# Antibody Fv variants against the U1-70K RRM domain

The target is the RNA recognition motif (RRM) of the U1 small nuclear ribonucleoprotein 70 kDa from Dictyostelium discoideum. The site spans β-strands, nearby loops and part of a helix, mixing aromatic side chains with arginines and aspartates.

Target sequence: KTIFVSRISYKTTQQKLEFEFGQFGPIKSLFLVKDSNNPEKHTGYAFIEFERERDMKAAYKQADGMKIDDRRIVVDIERG

Starting Fv: VH: QVQLQESGPGLVKPSQTLSLTCSFSGFSLTDPYALDGWIRQPSGKGLEWLAYIFQYDMKFYNPSLKSRLTISKDTSKNQVSLKITSVTAADTAVYFCAREEELIIVYWGQGTLVTVSS VL: DIQMTQSTSSLSASVGDRVTITCRASQRIEWGLAWYQQKPGKAVKLLIYYISNLQSGVPSRFSGSGSGTDYTLTISSLQQEDFATYFCQQRRGFTLTFGQGTKLEIK

Predicted starting complex, target first:
């Protein structure tokens, strides 16, 4: 039930991501990965787990290539 | 100006590992959102995406080939490399390195032919 | 994954002709459709991105259009240098798939 989101603008906050992706359904967890060498900024990628698989699939289908803070993001399914 | 140059073995025997290197030259491209990777084309056939490597050593592989592929990046040498294990005649192709900017393949290498033959 | 089909593998045309090359997706494409030109001995060249945007340095006789599952590349007046193979390509997430190509030959 987890999507991988990348190419996230450094201007984009976790709160912004929760707003944008919460529109597909309830979010169980969202982890915006921080840069270990510069913890004031993130790495440009996040993991978003939805409560329901149907909402995860909707986000994967509809959010890929969407612009957030003037940057097209990539949404893909997290794969082992 | 950006230039991508593939380097490969030309001829590889079945069951061996195919190793390819792509060298960037011209400008240093430091865009952390660029994707660098590999696409191949068997003779007389279409293009097949193989793998991309991204910032923080993130890697994405064509699912049908994932178990045989390894991509790596050496930023100090401005190089991206690909290995394909256990090759067969089906791996005979022209191999292109490529760079995406803004999710568009803007730069292609010239291609290097690799033939898998006994 | 989304399959891309170019049903015409080879097309003959004359200099000055209007040529249309088609590509069909197995599923709807929202944004990530591009067209490429390939000539023997040369690097692959991007022509059209995001369905209809013309890449810088590409002549204006090239145009892209389409929606849903059906997409076209049009060359409004064929030139000698346009004889090549043309591929469509789609993206969803990180996954890319290409059409089989359409070879454009001199009639």
């Amino acid at each position: 039930k987890t999507i991988f989101v990348s190419r996230i603008s450094y201007k984009t906050t976790q709160q912004k991501l929760e707003f944008e992706f919460g529109q597909f359904g309830p979010i169980k967890s969202l982890f915006l990965v921080k840069d270990s060498n510069n913890p004031e900024k993130h790495t440009g990628y996040a993991f978003i787990e939805f409560e329901r698989e149907r909402d995860m699939k909707a986000a994967y289908k509809q959010a890929d290539g969407m612009k957030i803070d003037d940057r097209r993001i990539v949404v893909d399914i997290e794969r082992g | 100006q950006v230039q991508l140059q593939e380097s490969g073995p030309g001829l590889v025997k079945p069951s061996q590992t195919l190793s390819l290197t792509c060298s960037f030259s011209g400008f240093s491209l430091t865009d952390p959102y660029a994707l660098d990777g590999w696409i191949r084309q068997p003779s007389g056939k279409g293009l097949e995406w193989l793998a991309y490597i991204f910032q923080y050593d993130m890697k994405f592989y064509n699912p049908s080939l994932k178990s045989r592929l390894t991509i790596s990046k050496d930023t100090s040498k401005n190089q991206v490399s690909l290995k394909i294990t256990s090759v067969t005649a089906a791996d005979t192709a022209v191999y292109f390195c490529a760079r995406e900017e803004e999710l568009i393949i803007v730069y292609w290498g010239q291609g290097t032919l690799v033939t898998v033959s006994s | 994954d989304i399959q891309m089909t170019q049903s015409t593998s080879s097309l003959s045309a004359s200099v000055g002709d209007r040529v249309t090359i088609t590509c069909r997706a197995s599923q709807r494409i929202e944004w990530g459709l591009a067209w490429y030109q390939q000539k023997p001995g040369k690097a692959v060249k991007l022509l059209i991105y995001y369905i209809s945007n013309l890449q810088s340095g590409v002549p204006s006789r090239f145009s892209g259009s389409g929606s849903g599952t059906d997409y076209t590349l049009t060359i409004s007046s064929l030139q000698q240098e346009d004889f090549a193979t043309y591929f469509c390509q789609q993206r969803r997430g990180f996954t890319l798939t290409f059409g089989q190509g359409t070879k454009l030959e001199i009639k």

Binder residues are labelled HC (heavy chain) or LC (light chain), and unlabelled residues belong to the target. Numbering is sequential along each chain. All structures and outcomes are computed rather than measured, so any statement about binding is a prediction. Each variant is made from, and compared with, the reference: the best design so far.

## HC Phe56, Gly58 and Asp102

With phenylalanine in place of HC Tyr56, glycine in place of HC Met58 and aspartate in place of HC Glu102, the variant scores far below the starting reference. Originally, HC Tyr56 hydrogen-bonds to Asp35, HC Met58 lies against Phe4 and Tyr45, and HC Glu102 forms a salt bridge with Arg7. The changes remove a hydroxyl, delete a hydrophobic side chain and shorten an acid, but no reliable complex emerges to show which matters.

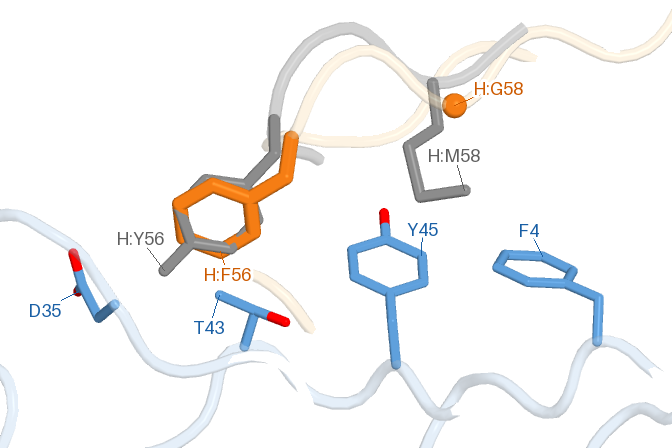
Phenylalanine and glycine (orange) in place of HC Tyr56 and HC Met58 (gray), with target Phe4, Asp35, Thr43 and Tyr45 in blue. Only one of the repeated predictions is pictured each time, with dashes for its possible hydrogen bonds; the text goes by what most predictions agree on, which may be fewer bonds.

## LC Lys93

Lysine in place of LC Gly93 scores far below the reference. This CDR-L3 glycine hydrogen-bonds to Asp64 through its backbone. The variant cannot be placed with confidence; perhaps the position lacks room for a long side chain, or needs glycine's backbone flexibility.

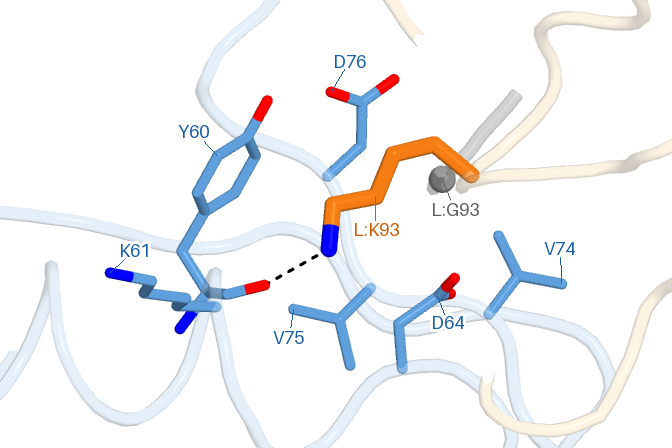
Lysine in place of LC Gly93, near target Tyr60, Asp64 and Val75.

## LC Asn94

Asparagine in place of LC Phe94 scores above the reference and is carried forward. The phenylalanine rests on Phe4, Val74 and Asp76. Asparagine keeps the backbone hydrogen bond to Asp76 and adds side-chain bonds to Asp76 and Arg7, so a small amide may suit these charged neighbours better. Arg7 also gains contact with HC Leu35 and a salt bridge with HC Glu100, though it now lies near the positive LC Arg91.

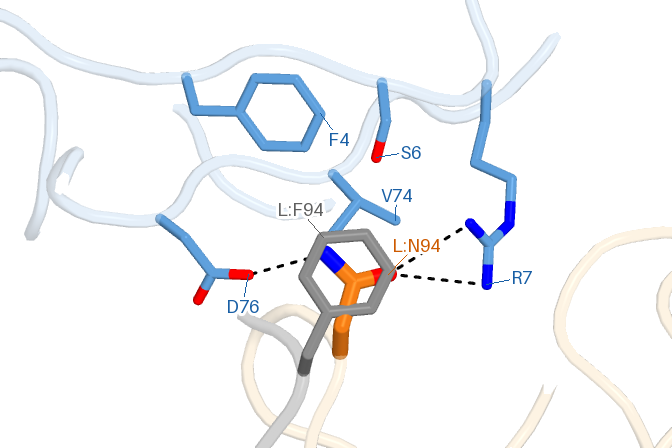
Asparagine in place of LC Phe94, with target Phe4, Arg7 and Asp76.

## HC Val35, Asn60 and Val102

Valine in place of both HC Leu35 and HC Glu102, with asparagine in place of HC Phe60, scores far below the reference. In the reference, HC Leu35 meets Arg7, HC Phe60 meets Phe4, and HC Glu102 now pairs with Arg71. Lost hydrophobic bulk and lost charge are both plausible causes, but the variant's placement is uncertain.

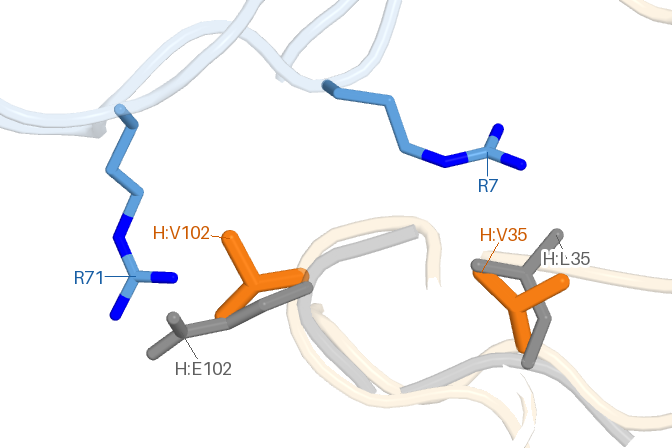
Valines in place of HC Leu35 and HC Glu102, overlaid on the reference pose beside target Arg7 and Arg71.

## HC Asp100 and Met102

A variant with aspartate in place of HC Glu100 and methionine in place of HC Glu102 scores below the reference. Within CDR-H3, aspartate preserves the salt bridge to Arg7, whereas the neutral methionine gives up the one to Arg71 and only grazes Arg7. LC Asn94 loses its bond to Arg7, while the HC Tyr33 backbone gains one.

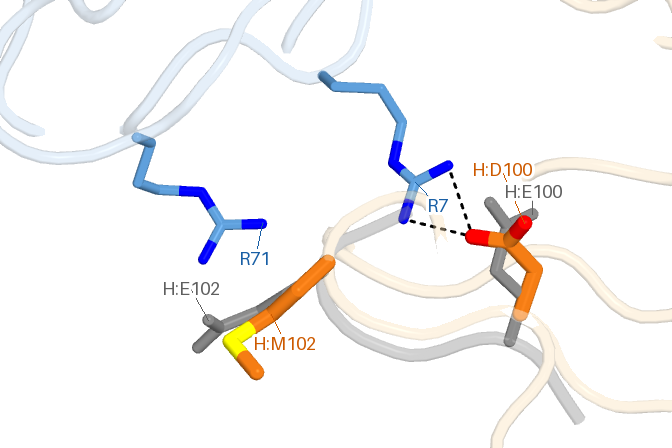
Aspartate and methionine in place of HC Glu100 and HC Glu102, with target Arg7 and Arg71.

## HC Val54, Asn56 and Tyr103

Together, valine in place of HC Phe54, asparagine in place of HC Tyr56 and tyrosine in place of HC Leu103 score far below the reference. Both original CDR-H2 rings touch Tyr45, and HC Leu103 sits among Arg7, Arg72 and Val74. Without a dependable model, lost ring contacts cannot be separated from possible crowding by the new tyrosine.

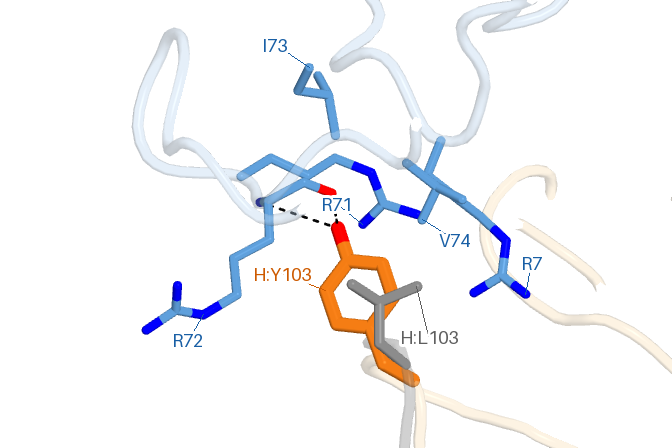
Tyrosine in place of HC Leu103, among target Arg7, Arg72 and Val74.

## HC Val32 and Met102, LC Leu93

With valine in place of HC Pro32, methionine in place of HC Glu102 and leucine in place of LC Gly93, the design scores far below the reference. The original residues contact Tyr10, Arg71 and Asp64 respectively. As with lysine at LC position 93, no convincing complex results, which fits a need for glycine there, although the other changes may contribute.

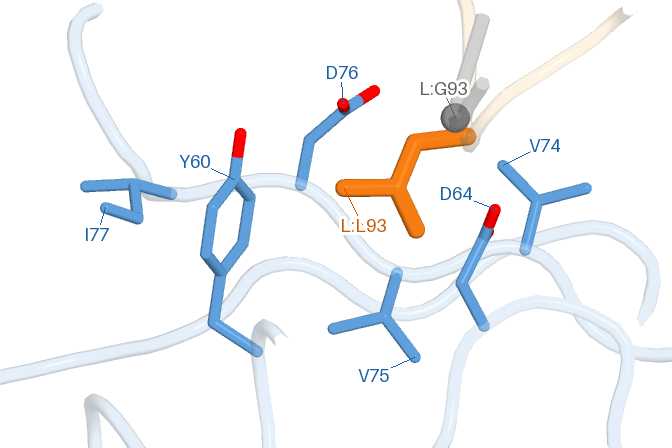
Leucine in place of LC Gly93, overlaid on the reference pose near target Tyr60, Asp64 and Val75.

## HC Leu33 and Val58, LC Gln31

Leucine in place of HC Tyr33, valine in place of HC Met58 and glutamine in place of LC Trp31 jointly score below the reference. Each smaller side chain covers less of the target, which probably contributes. Leucine keeps Arg71 but loses Ser9 and Tyr10, valine keeps Tyr45 but loses Phe4, and glutamine retains only the bond to the Asp64 backbone. The HC Glu102 salt bridge to Arg71 also disappears.

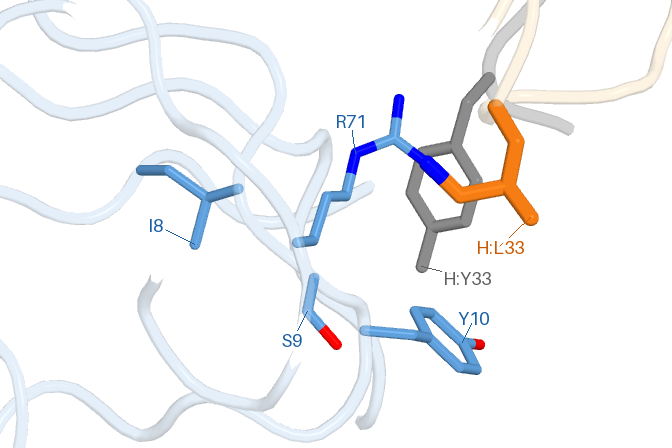
Leucine in place of HC Tyr33, with target Ser9, Tyr10 and Arg71.

## HC Trp55, LC Val94

Tryptophan in place of HC Gln55, with valine in place of LC Asn94, scores far below the reference. The glutamine side chain hydrogen-bonds to Tyr10, and the asparagine to Arg7 and Asp76. Tryptophan is much bulkier and valine has no polar side-chain group, but the model is too uncertain to show their contacts.

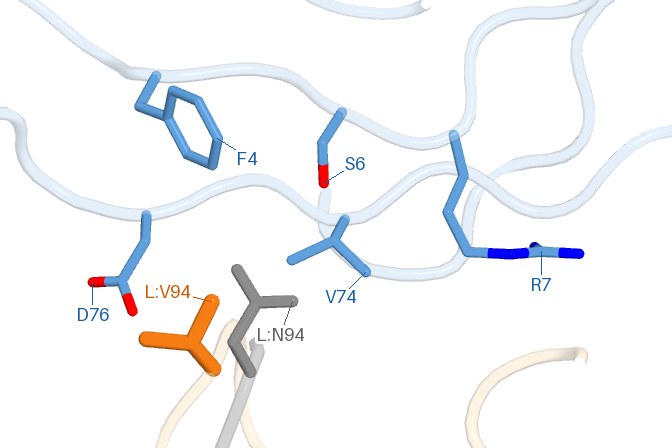
Valine in place of LC Asn94, near target Arg7 and Asp76.

## HC Asp54, LC Lys92

With aspartate in place of HC Phe54 and lysine in place of LC Arg92, the variant scores above the reference and replaces it. Aspartate gives up the ring's contact with Tyr45 and finds no stable partner. Lysine keeps the arginine's bond to the Tyr60 backbone, but loses the Val75 bond and the Asp64 salt bridge. Although LC Asn94 gains a bond to Ser6, the contacts do not explain the improvement.

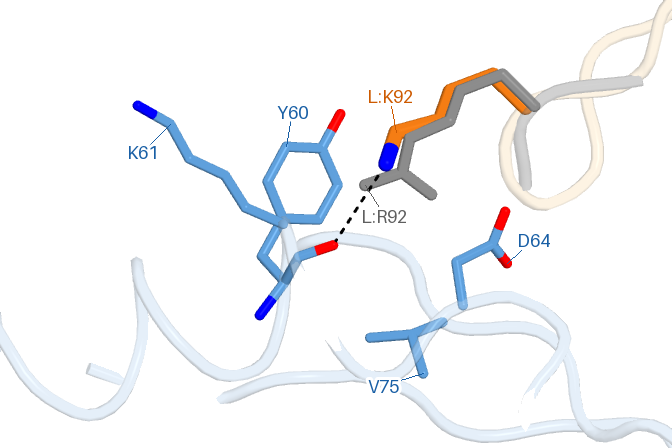
Lysine in place of LC Arg92, with target Tyr60, Asp64 and Val75.

## HC Gln35, Met55 and Val56

The combination of glutamine in place of HC Leu35, methionine in place of HC Gln55 and valine in place of HC Tyr56 scores far below the reference. Glutamine loses hold of Arg7, methionine merely brushes Tyr10, and valine touches Tyr45 instead of Asp35 and Thr43. Arg7 also parts from HC Glu100 and LC Asn94, suggesting wider disruption.

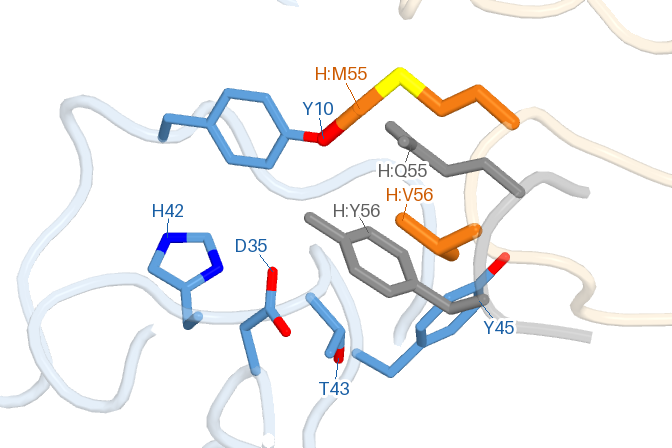
Methionine and valine in place of HC Gln55 and HC Tyr56, with target Tyr10, Asp35 and Tyr45.

## HC Phe56, LC Lys50 and Thr94

Phenylalanine in place of HC Tyr56, lysine in place of LC Tyr50 and threonine in place of LC Asn94 together score far below the reference. Phenylalanine still touches Thr43 but lacks the hydroxyl for Asp35. Lysine loses the tyrosine's contact with Arg72, possibly through charge repulsion. Threonine bonds to Asp76 but not Ser6 or Arg7, and Arg7 trades HC Leu35 and HC Glu100 for HC Glu102.

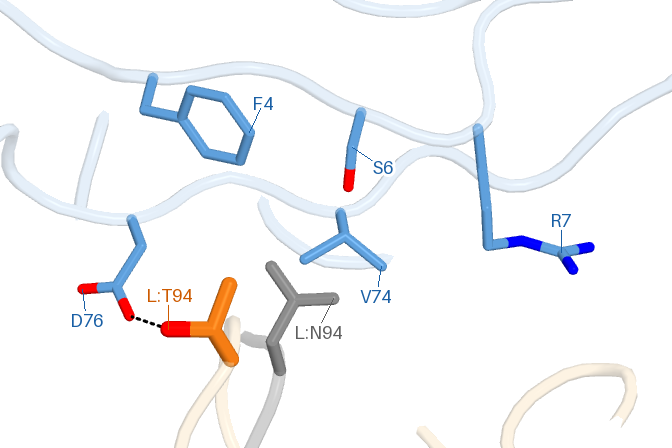
Threonine in place of LC Asn94, with target Phe4, Arg7 and Asp76.

## LC Gln31 and Tyr94

With glutamine in place of LC Trp31 and tyrosine in place of LC Asn94, the design scores far below the reference. Glutamine stays on Asp64 and Gly65 but misses Arg72, while tyrosine lies on Phe4, Ser6 and Val74. Arg7 again pairs with HC Glu102 and leaves HC Leu35, as in the designs with phenylalanine or threonine at LC position 94, so asparagine may help set its arrangement.

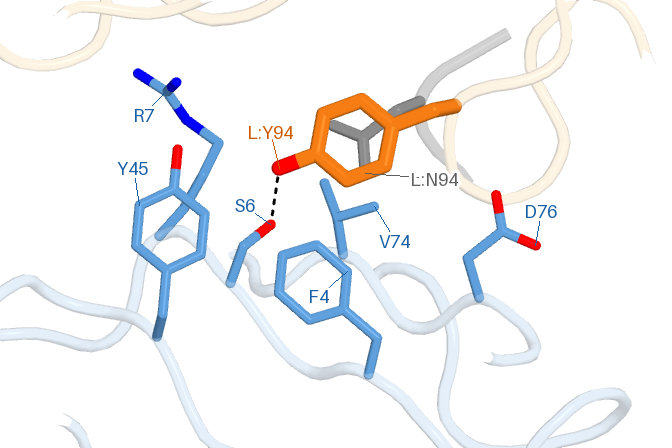
Tyrosine in place of LC Asn94, with target Phe4, Ser6, Arg7 and Val74.

## HC Tyr60, LC His31

Tyrosine in place of HC Phe60, with histidine in place of LC Trp31, scores far below the reference. The tyrosine meets Arg7 instead of Phe4, and histidine touches only Asp64, without the tryptophan's hydrogen bond. HC Met58 also leaves Phe4 and HC Tyr56 loses its Asp35 bond, suggesting that CDR-H2 shifts.

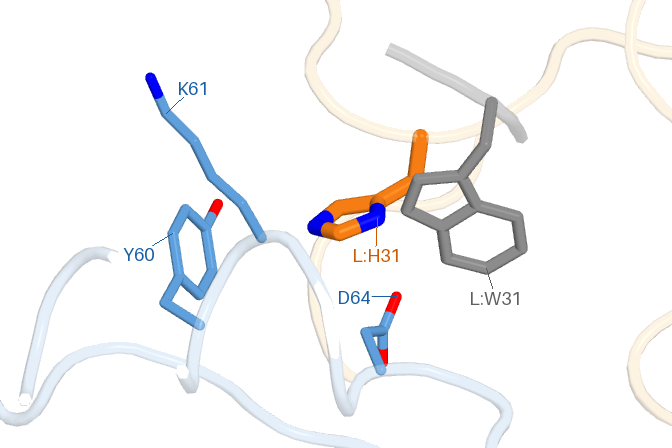
Histidine in place of LC Trp31 near target Tyr60, Lys61 and Asp64, with the reference binder overlaid on the new pose.

## HC Asp100

Alone, aspartate in place of HC Glu100 scores about level with the reference and is not kept. Either acid pairs with Arg7, and LC Asn94 loses its Arg7 bond at no evident cost. This points to HC Met102 as the likelier liability when the two changes appear together, although the references differ.

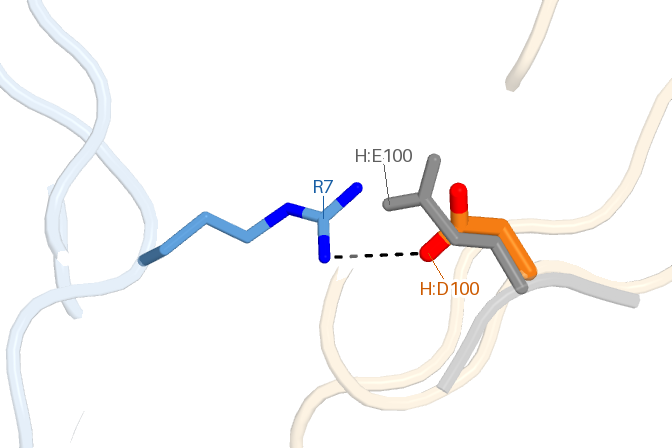
Aspartate in place of HC Glu100, beside target Arg7.

## HC Lys33, LC Tyr91

A variant with lysine in place of HC Tyr33 and tyrosine in place of LC Arg91 scores far below the reference. Lysine loses Tyr10 and scarcely reaches the like-charged Arg71. The new tyrosine removes a positive charge near Arg7 but makes little contact. Any relief seems outweighed, with HC Leu35 also leaving Arg7 and HC Leu103 leaving Arg72.

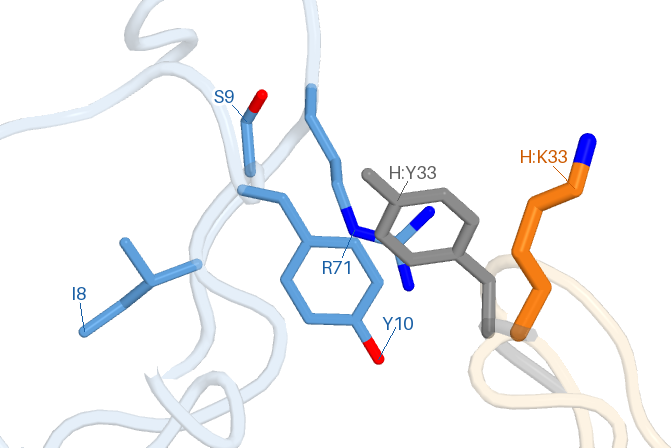
Lysine in place of HC Tyr33, with target Tyr10 and Arg71.

## HC Phe33 and Phe35, LC Asp50

Phenylalanine in place of both HC Tyr33 and HC Leu35, with aspartate in place of LC Tyr50, scores above the reference, and all three are kept. In CDR-H1, HC Phe33 loses the bond to the Tyr10 backbone but spreads over Arg7, Ile8, Tyr10 and Arg71, while HC Phe35 maintains contact with Arg7. LC Asp50 turns a packing contact with Arg72 into a salt bridge. Rings and acids both suit arginine, which may offset LC Asn94 losing Ser6 and Arg7, and HC Leu103 losing Val74. No single change can be credited.

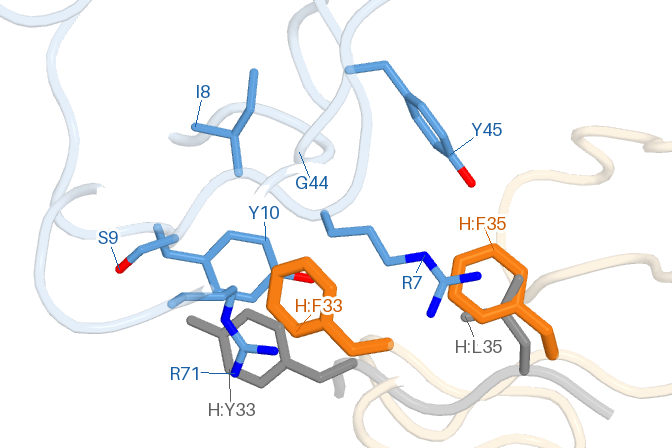
Phenylalanines in place of HC Tyr33 and HC Leu35, with target Arg7, Ile8, Tyr10 and Arg71.

## HC Phe33, Phe35 and Asp54 with LC Asp50, Lys92 and Asn94

The best design carries these six changes, scores far above the start and has a confidently predicted interface.

Final Fv: VH: QVQLQESGPGLVKPSQTLSLTCSFSGFSLTDPFAFDGWIRQPSGKGLEWLAYIDQYDMKFYNPSLKSRLTISKDTSKNQVSLKITSVTAADTAVYFCAREEELIIVYWGQGTLVTVSS VL: DIQMTQSTSSLSASVGDRVTITCRASQRIEWGLAWYQQKPGKAVKLLIYDISNLQSGVPSRFSGSGSGTDYTLTISSLQQEDFATYFCQQRKGNTLTFGQGTKLEIK

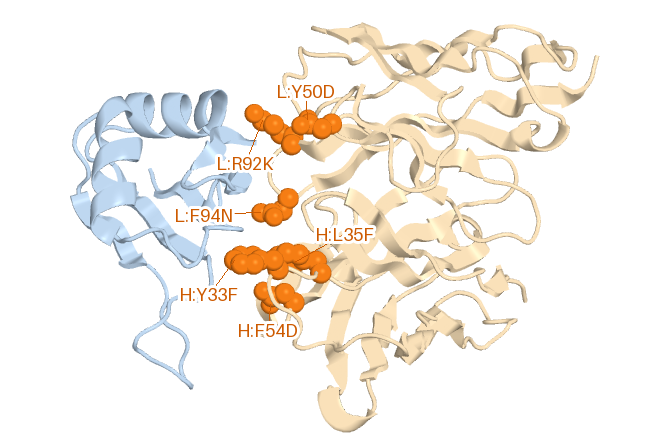
The final complex, with the target pale blue, the binder pale orange and side chains that differ from the start as orange spheres.

## What the predictions favor

The predictions favor meeting the target's arginines with acids: HC Glu100 (or aspartate) for Arg7, HC Glu102 for Arg71 and LC Asp50 for Arg72. Rings at HC positions 33 and 35, along with HC Leu103, lie against the same cluster.

Hydrophobic HC Met58 and HC Phe60 cover Phe4 and Tyr45, while polar groups on HC Gln55 and HC Tyr56 bond to Tyr10 and Asp35. The large ring of LC Trp31 spans Asp64, Gly65 and Arg72. Single changes support glycine at LC position 93 and asparagine at LC position 94, whose backbones bond to Asp64 and Asp76; most other preferences rest on combined changes and are less certain.

The predictions disfavor long side chains at LC position 93, new lysines facing Arg71 or Arg72, neutral residues at HC position 102, and loss of the large aromatic side chains at HC positions 33 and 56 or LC position 31.